The target is ACP dehydratase from a Pseudomonadota bacterium.

Target sequence: MPADNILHTNDTIPDLPCSVLKLVPQRPPMLLVDRLLSRDLAANFSVVEASVPIDGIFVEQGRELLPEYFVELVAQAMAAVNGYDGLVAGKDAGRGFLVGINDFSWHGTAALNESLRIELKKTFEFGPVTVMAGQVFNGAGQVLARGEIKAWEGK

Starting minibinder sequence: MTDEELEELVESIVEKLAETNPELAEDAKHFYRTIMMIDKGGSGKKFKFNKRDFLRIMEAFIEAQ

Modelled complex:
């Protein structure tokens, strides 16, 4: 059993809020999420924090945020939650891969450098497949984007 | 542009990035996979894949290295 492995060291499970650097594989300039703020396993609910980039890959001339930003943002937020769940389960973070995004809609844009809140709720789980509903909120609590994200997790 | 032509272009961009910045190349590859998963569930909801925006983003990966 894992009692005699590194899985029992408290140093491998970060306290929340925590940086997503141990939870997701992306790095700057592609890293879009900042912190995992909370993870409620009983409610299947999580909150991720991000800052809208001020320039770079997703910001076009004229300072328009490309809508593909929101798709990647929600995908990275789910990866952070899955990475955290993996660490809690005594596994490596980032052990899954994305298999679908459905019903994604974009309802507005965000200001550069604005703080965003990404809420994720698990809506379905069967075997290695997990589905989460994701919503992106601005500081005023308006929904900017939403979608259903499906992942395959190795177990 | 066909899906096959798009994939070949992405592979070329990823290969070019990998020569100088392999971590960014992996991030670009991961982003392409993410975009390719849009609407795979077949629900009919529209967030339309915009090839012009996508290609601009992929070129920006080269500029970011």
């Amino acid at each position: 059993m894992p009692a005699d492995n590194i899985l029992h060291t408290n140093d491998t499970i970060p306290d929340l809020p925590c940086s997503v650097l141990k939870l997701v594989p992306q790095r700057p300039p592609m890293l879009l999420v900042d912190r995992l703020l909370s993870r409620d396993l009983a409610a299947n609910f999580s909150v991720v924090e991000a800052s809208v980039p001020i320039d770079g890959i997703f910001v076009e001339q004229g300072r328009e945020l490309l809508p593909e930003y929101f798709v990647e943002l929600v995908a990275q937020a789910m990866a952070a939650v899955n990475g955290y769940d993996g660490l809690v389960a005594g596994k490596d973070a980032g052990r899954g891969f994305l298999v679908g995004i459905n019903d994604f809609s974009w309802h507005g844009t965000a200001a550069l450098n604005e703080s965003l809140r990404i809420e994720l709720k698990k809506t379905f789980e069967f075997g290695p497949v997990t589905v989460m509903a994701g919503q992106v909120f601005n500081g005023a609590g308006q929904v900017l984007a939403r979608g259903e994200i499906k992942a395959w997790e190795g177990k | 542009m066909t899906d096959e032509e798009l994939e070949e272009l992405v592979e070329s961009i990823v290969e070019k990035l990998a020569e100088t910045n392999p971590e960014l190349a992996e991030d670009a590859k991961h982003f392409y996979r993410t975009i390719m998963m849009i609407d795979k569930g077949g629900s009919g909801k529209k967030f339309k894949f915009n090839k012009r925006d996508f290609l601009r983003i992929m070129e920006a990966f080269i500029e970011a290295q």

All structures and binding outcomes here are computed predictions, not experimental measurements.

## Design 1

Problem: In the starting binder, the first parent, Ile38 touches target Val71, and Ile57 lies against target Ile57, Phe58, Leu66 and Glu68. If Ile38Leu + Ile57Tyr were the only difference, would predicted binding stay the same?

Solution: No, it would decrease. No reliable pose emerges. Tyrosine may be too bulky for this mostly nonpolar patch, though either replacement could be responsible.

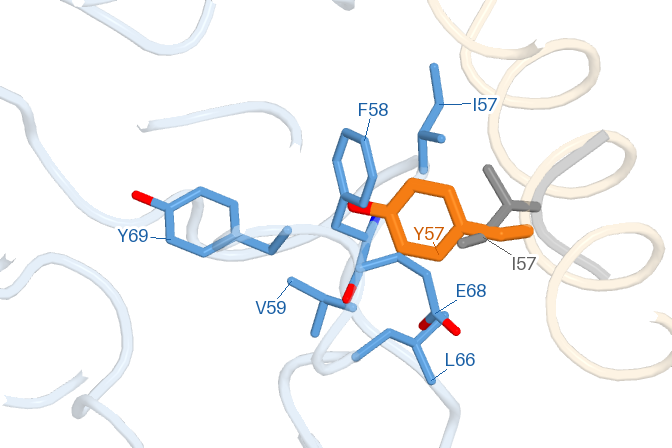
Ile57Tyr overlaid on the parent's pose near target Ile57, Phe58, Leu66 and Glu68, with the old side chain gray, the new one orange and target residues blue. Each close-up shows one of several predicted models, with close polar atoms joined by dashes; a bond that most other predictions lack is treated as absent in the text.

## Design 2

Problem: Binder Thr34 hydrogen-bonds to target Glu72 and touches Leu98, while binder Phe47 rests on target Pro67, Val71, Phe104 and Trp106. Is Thr34Tyr + Phe47Thr predicted to bind better or worse than the parent?

Solution: Worse, and its placement is uncertain. Tyrosine may crowd a small residue's site, while threonine probably covers less of the hydrophobic patch.

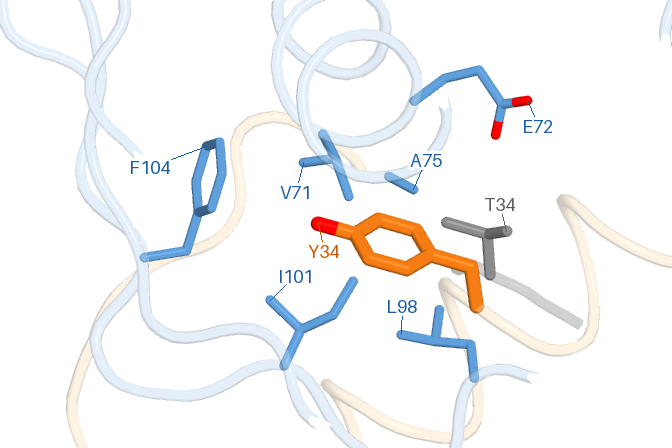
Thr34Tyr overlaid on the parent's pose near target Glu72 and Leu98.

## Design 3

Problem: Binder Arg56 forms a salt bridge with target Glu60, and binder Ala60 touches target Ile57. Going by the predictions, would I regret ordering Arg56Phe + Ala60Gly?

Solution: Probably; modelled binding gets worse, with no dependable pose. Phenylalanine cannot pair with a charge, and glycine may loosen the helix.

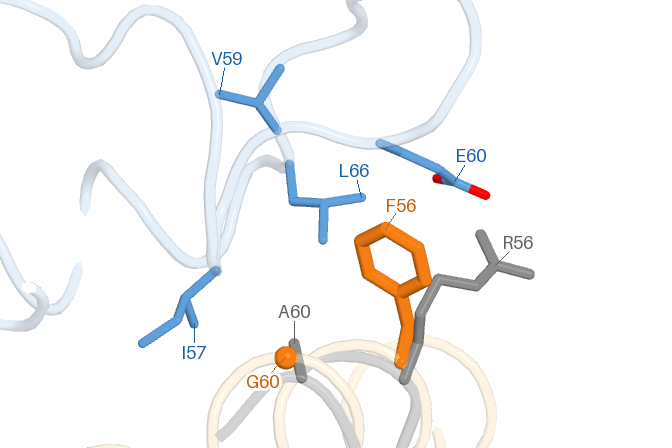
Arg56Phe + Ala60Gly overlaid on the parent's pose near target Ile57 and Glu60.

## Design 4

Problem: Binder Glu23 has no steady target contact, while Arg56 pairs with target Glu60. Should Glu23Ser + Arg56Leu be avoided?

Solution: Yes, predicted binding drops, and the model cannot place the binder confidently. The lost positive charge is the likelier cause, though it is not isolated here.

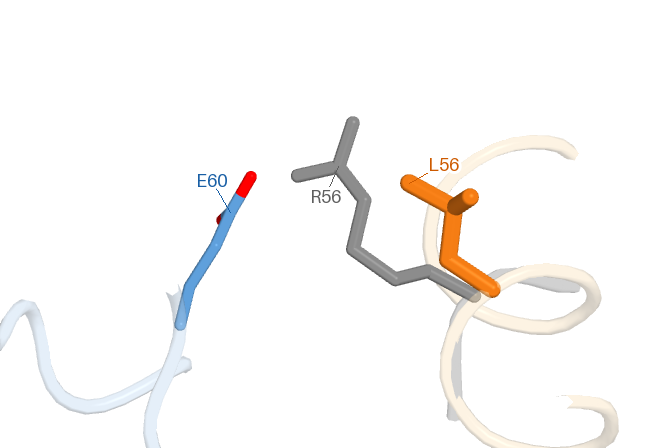
Arg56Leu overlaid on the parent's pose near target Glu60.

## Design 5

Problem: Binder Phe47 covers target Pro67, Val71, Phe104 and Trp106, and binder Phe61 meets target Met30 and Ile57. Should I expect Phe47Ser + Phe61Tyr to boost binding?

Solution: No, expect a decline. No trustworthy pose appears. Both replacements add polarity at greasy sites, and serine also gives up a whole ring.

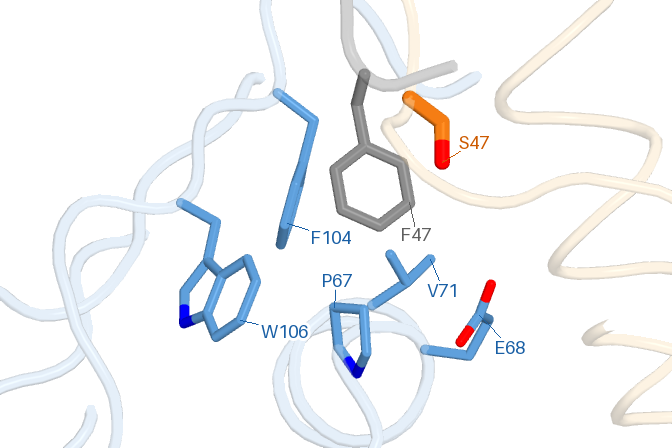
Phe47Ser overlaid on the parent's pose near target Pro67, Val71, Phe104 and Trp106.

## Design 6

Problem: Binder Phe31 lies against target Met30, Phe58 and Glu72, and binder Asp39 shares a backbone hydrogen bond with target Ile101. Is Phe31Met + Asp39Tyr predicted to enhance affinity, reduce it or be neutral?

Solution: It is predicted to reduce affinity, and the pose is unresolved. Flexible methionine may fill the ring's space poorly, or tyrosine may disturb the backbone pairing.

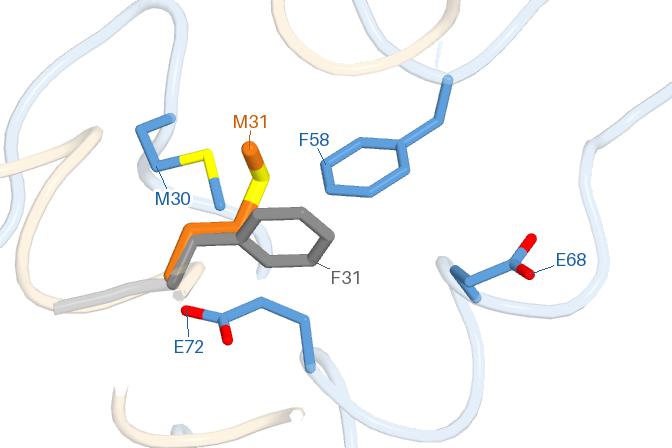
Phe31Met overlaid on the parent's pose near target Met30, Phe58 and Glu72.

## Design 7

Problem: Binder Arg56 lies against target Glu60 and offsets its charge. If Arg56Ala were the only difference from the parent, would computed binding hold steady?

Solution: No, it would fall, leaving no reliable pose. This lone replacement suggests that the salt bridge matters, consistent with the phenylalanine and leucine variants.

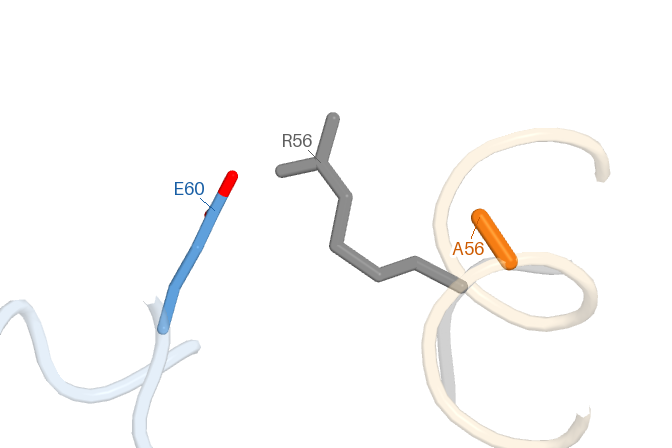
Arg56Ala overlaid on the parent's pose near target Glu60.

## Design 8

Problem: Binder Met37 touches target Leu98, Val99 and Gly100, and its backbone hydrogen-bonds to that of target Ile101. Binder Asp53 sits near the like charges of target Glu60 and Glu68. Would Met37Leu + Asp53Asn bind better or worse in the model?

Solution: Far better, and it becomes the parent. Leu37 lines target residues 98 to 101, without the backbone bond, and Asn53 hydrogen-bonds to target Glu68. Binder Phe31 and Phe47 also reach that glutamate, while binder Asp27 loses target Gln26 and the two Ile57 residues separate. Relief of charge repulsion plausibly helps, but neither replacement is tested alone.

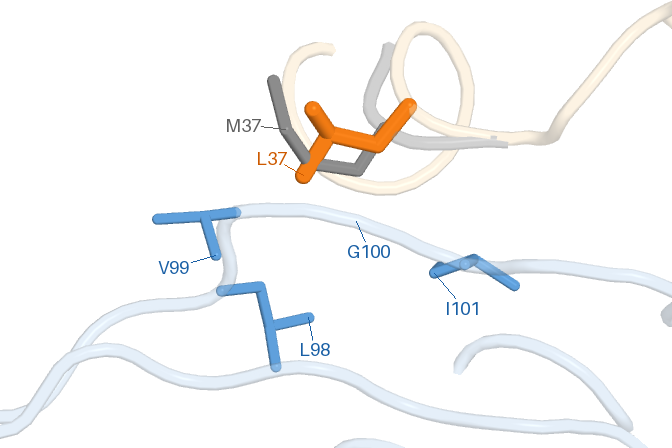
Met37Leu beside target Leu98, Val99, Gly100 and Ile101.

## Design 9

Problem: Binder Leu37 lines target residues 98 to 101, and binder Ala60 touches target Ile57. Is Leu37Ile + Ala60Val an order I'd regret?

Solution: Probably; predicted binding is far worse, with no credible pose. Both new side chains branch close to the backbone, which may suit these helical positions poorly.

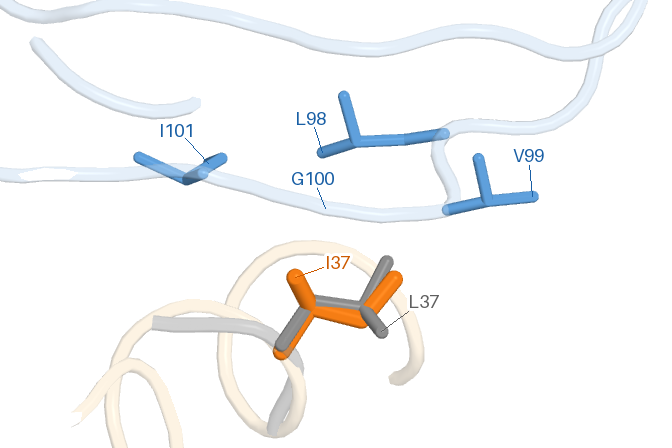
Leu37Ile overlaid on the parent's pose near target Leu98, Val99, Gly100 and Ile101.

## Design 10

Problem: Binder Gly42, in a loop, has no steady target contact, and Ala60 touches target Ile57. Should Gly42Ser + Ala60Lys be avoided?

Solution: No, it boosts predicted binding and becomes the parent. Ser42 grazes target Asn102 and Asp103. Lys60 keeps the contact with target Ile57 and hydrogen-bonds to the backbone of target Val59. Lysine's reach and charge may suit this acidic region, though serine could share the credit.

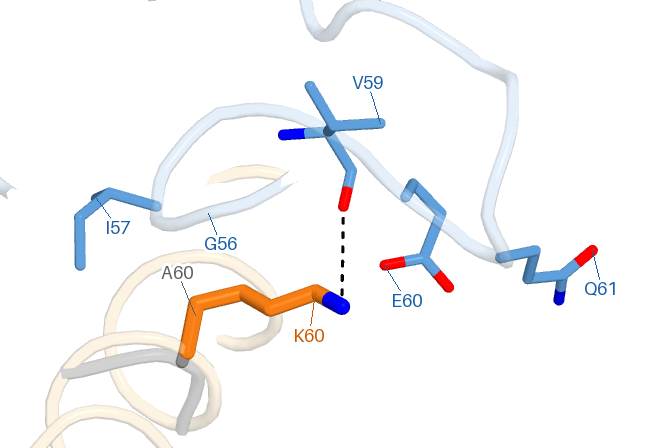
Ala60Lys beside target Ile57, Val59 and Glu60.

## Design 11

Problem: Binder Phe49 sits in a loop with no steady target contact. Should I expect Phe49Ile to boost binding?

Solution: No, expect a decline. Ile49 makes no lasting contact either, so contacts do not explain the result. The ring may support the binder's own fold.

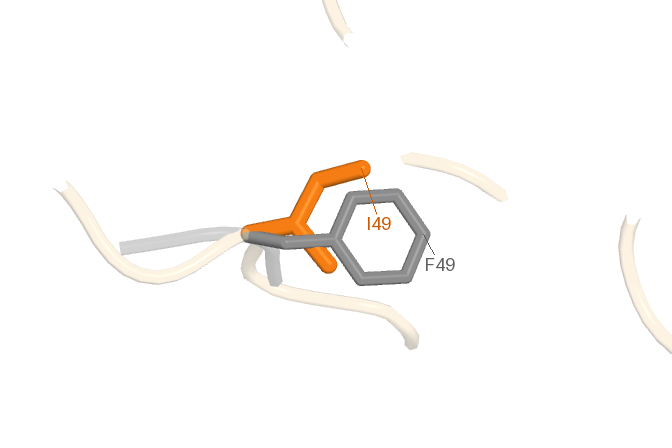
Phe49Ile, with no target residue close enough to draw.

## Design 12

Problem: Binder Ser42 brushes target Asn102 and Asp103, and binder Ala64 just reaches target Pro29. Classify the predicted effect of Ser42Asp + Ala64Glu: affinity-enhancing, affinity-reducing or neutral.

Solution: Affinity-reducing. Asp42 has no steady contact, while Glu64 rests on target Ile57. Extra negative charge may be unwelcome on this acidic surface, especially near target Asp103.

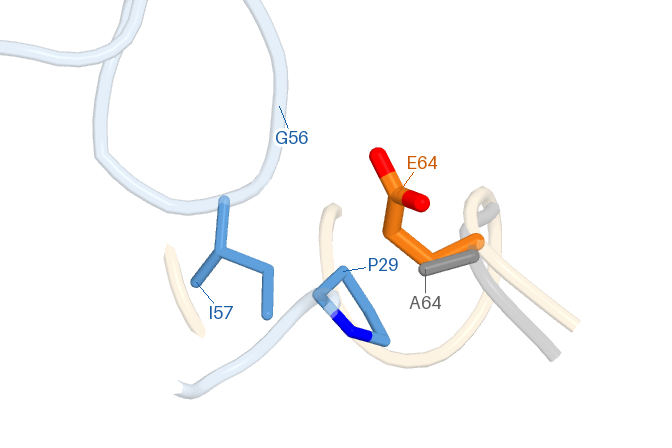
Ala64Glu near target Pro29 and Ile57.

## Design 13

Problem: Binder Arg33 lightly touches target Phe97, and binder Phe61 meets target Met30 and Ile57. With Arg33Lys + Phe61Tyr as the only difference, would predicted binding remain the same?

Solution: No, it would decrease. Lys33 has no steady contact. Tyr61 keeps the old contacts and adds target Pro29, which binder Leu24 loses. Binder Asp27 gains target Gln26 and a hydrogen bond to the backbone of target Arg27, and the two Ile57 residues meet again. These added contacts leave the decline without a clear explanation.

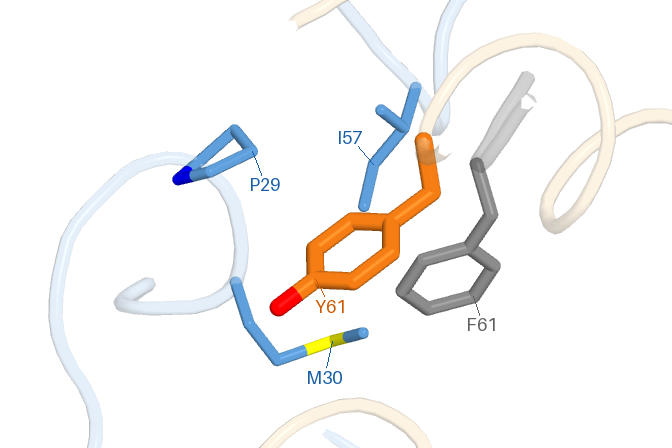
Phe61Tyr beside target Pro29, Met30 and Ile57.

## Design 14

Problem: Binder Ser42 skims target Asn102 and Asp103, and Phe61 covers target Met30 and Ile57. Is Ser42Arg + Phe61Lys expected to bind better or worse than the parent?

Solution: Far worse, with no settled pose. Lysine probably suits the hydrophobic patch badly, and arginine may crowd the loop.

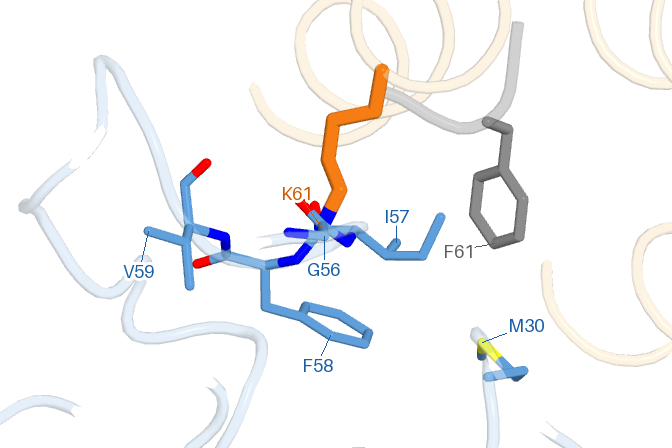
Phe61Lys overlaid on the parent's pose near target Met30 and Ile57.

## Design 15

Problem: In the current parent, binder Ile38 touches target Val71 and Ile101. Would I regret ordering Ile38Ala?

Solution: No, it greatly improves predicted binding and becomes the parent. Ala38 keeps only target Ile101, and binder Ser42 gains a hydrogen bond to the backbone of target Asp103. A smaller side chain may let this end of the helix settle closer, which also fits the earlier decline with leucine here.

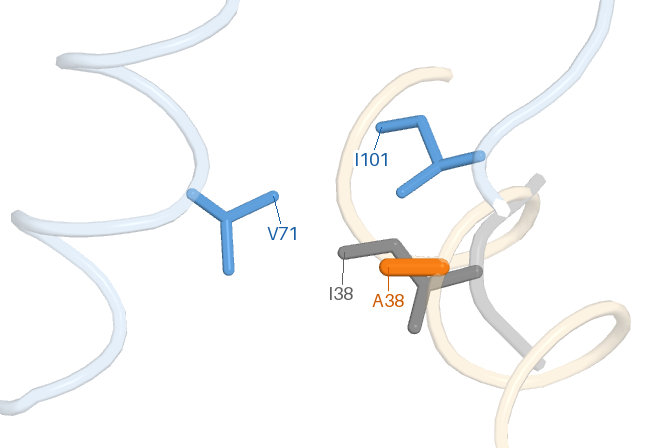
Ile38Ala near target Val71 and Ile101.

## Design 16

Problem: Binder Arg56 still forms its salt bridge with target Glu60. Should Arg56Lys be avoided?

Solution: Not necessarily; predicted binding is about the same, and the parent keeps arginine. Lys56 preserves both the packing and the salt bridge. Since all three uncharged replacements fared worse, positive charge seems to be what counts.

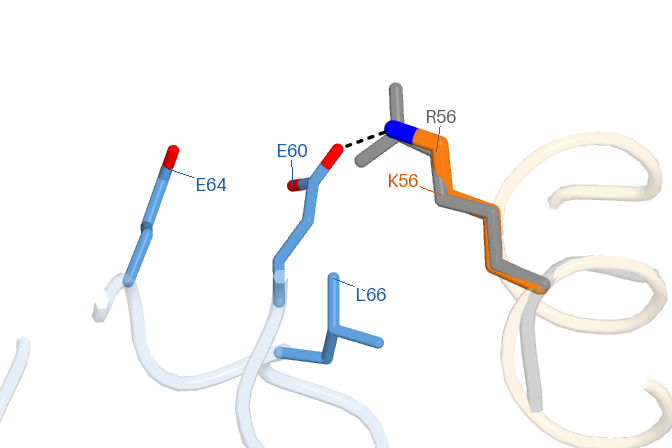
Arg56Lys beside target Glu60.

## Design 17

Problem: Binder Gly41 shares a backbone hydrogen bond with target Asp103. Should I expect Gly41Leu to boost binding?

Solution: No, expect a steep decline. Leu41 touches target Ile101, but the hydrogen bond disappears. Glycine probably permits a close approach or backbone shape that leucine cannot.

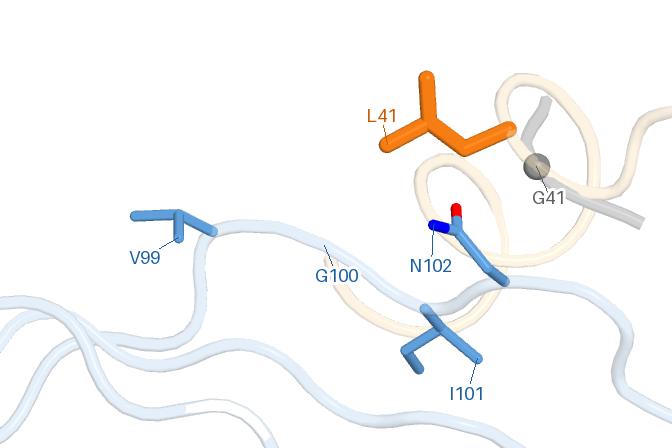
Gly41Leu near target Ile101 and Asn102.

## Design 18

Problem: Binder Ile35 touches target Glu68 and Val71, and binder Phe47 rests on target Val71 and Phe104. Is Ile35Leu + Phe47Arg affinity-enhancing, affinity-reducing or neutral in the model?

Solution: Affinity-reducing, by prediction. Leu35 keeps both contacts, but Arg47 has no steady ones. The backbone of binder Asn50 gains a hydrogen bond to target Glu68. However, binder Phe31 loses target Glu68, binder Leu37 loses target Ile101, and binder Ser42 loses its bond to target Asp103. Removing the ring is the likelier cause, although Phe47 is never replaced alone.

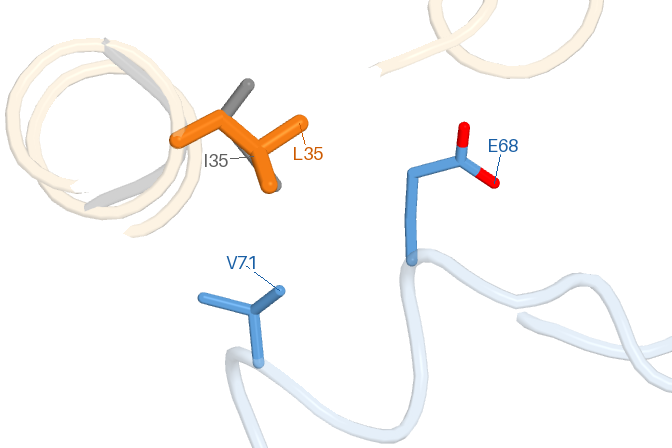
Ile35Leu beside target Glu68 and Val71.

## The final design

The best overall is design 15, which carries Met37Leu + Ile38Ala + Gly42Ser + Asp53Asn + Ala60Lys. It is predicted to bind far better than the start, with a confidently modelled interface.

Final sequence: MTDEELEELVESIVEKLAETNPELAEDAKHFYRTIMLADKGSSGKKFKFNKRNFLRIMEKFIEAQ

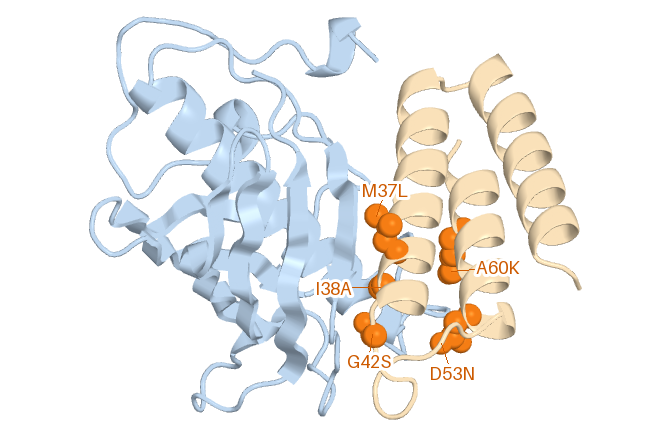
The final complex, with the target pale blue, the binder pale orange and side chains that differ from the start as orange spheres.

## What the target wants

The predictions favor hydrophobic cover of the target's nonpolar patches. Binder Phe31, Ile57 and Phe61 gather around target Met30, Ile57, Phe58 and Leu66, while binder Ile35 and Phe47 cover target Val71, with the ring also reaching target Phe104. Most evidence for these positions comes from paired replacements.

Along target residues 98 to 104, the model favors binder Leu37 followed by small residues: Ala38, Gly41 and Ser42. The last two hydrogen-bond to the target's backbone. Around target Glu60 and Glu68, it favors neutral Asn53, arginine or lysine at binder position 56, and Lys60.

The predictions argue against bulk at binder positions 38 and 41, an uncharged residue at 56, and replacing Phe49 with isoleucine. Less certainly, they discourage polar replacements for Phe47 and Phe61, branching near the backbone at 37 and 60, and negative charge facing the target's acidic residues.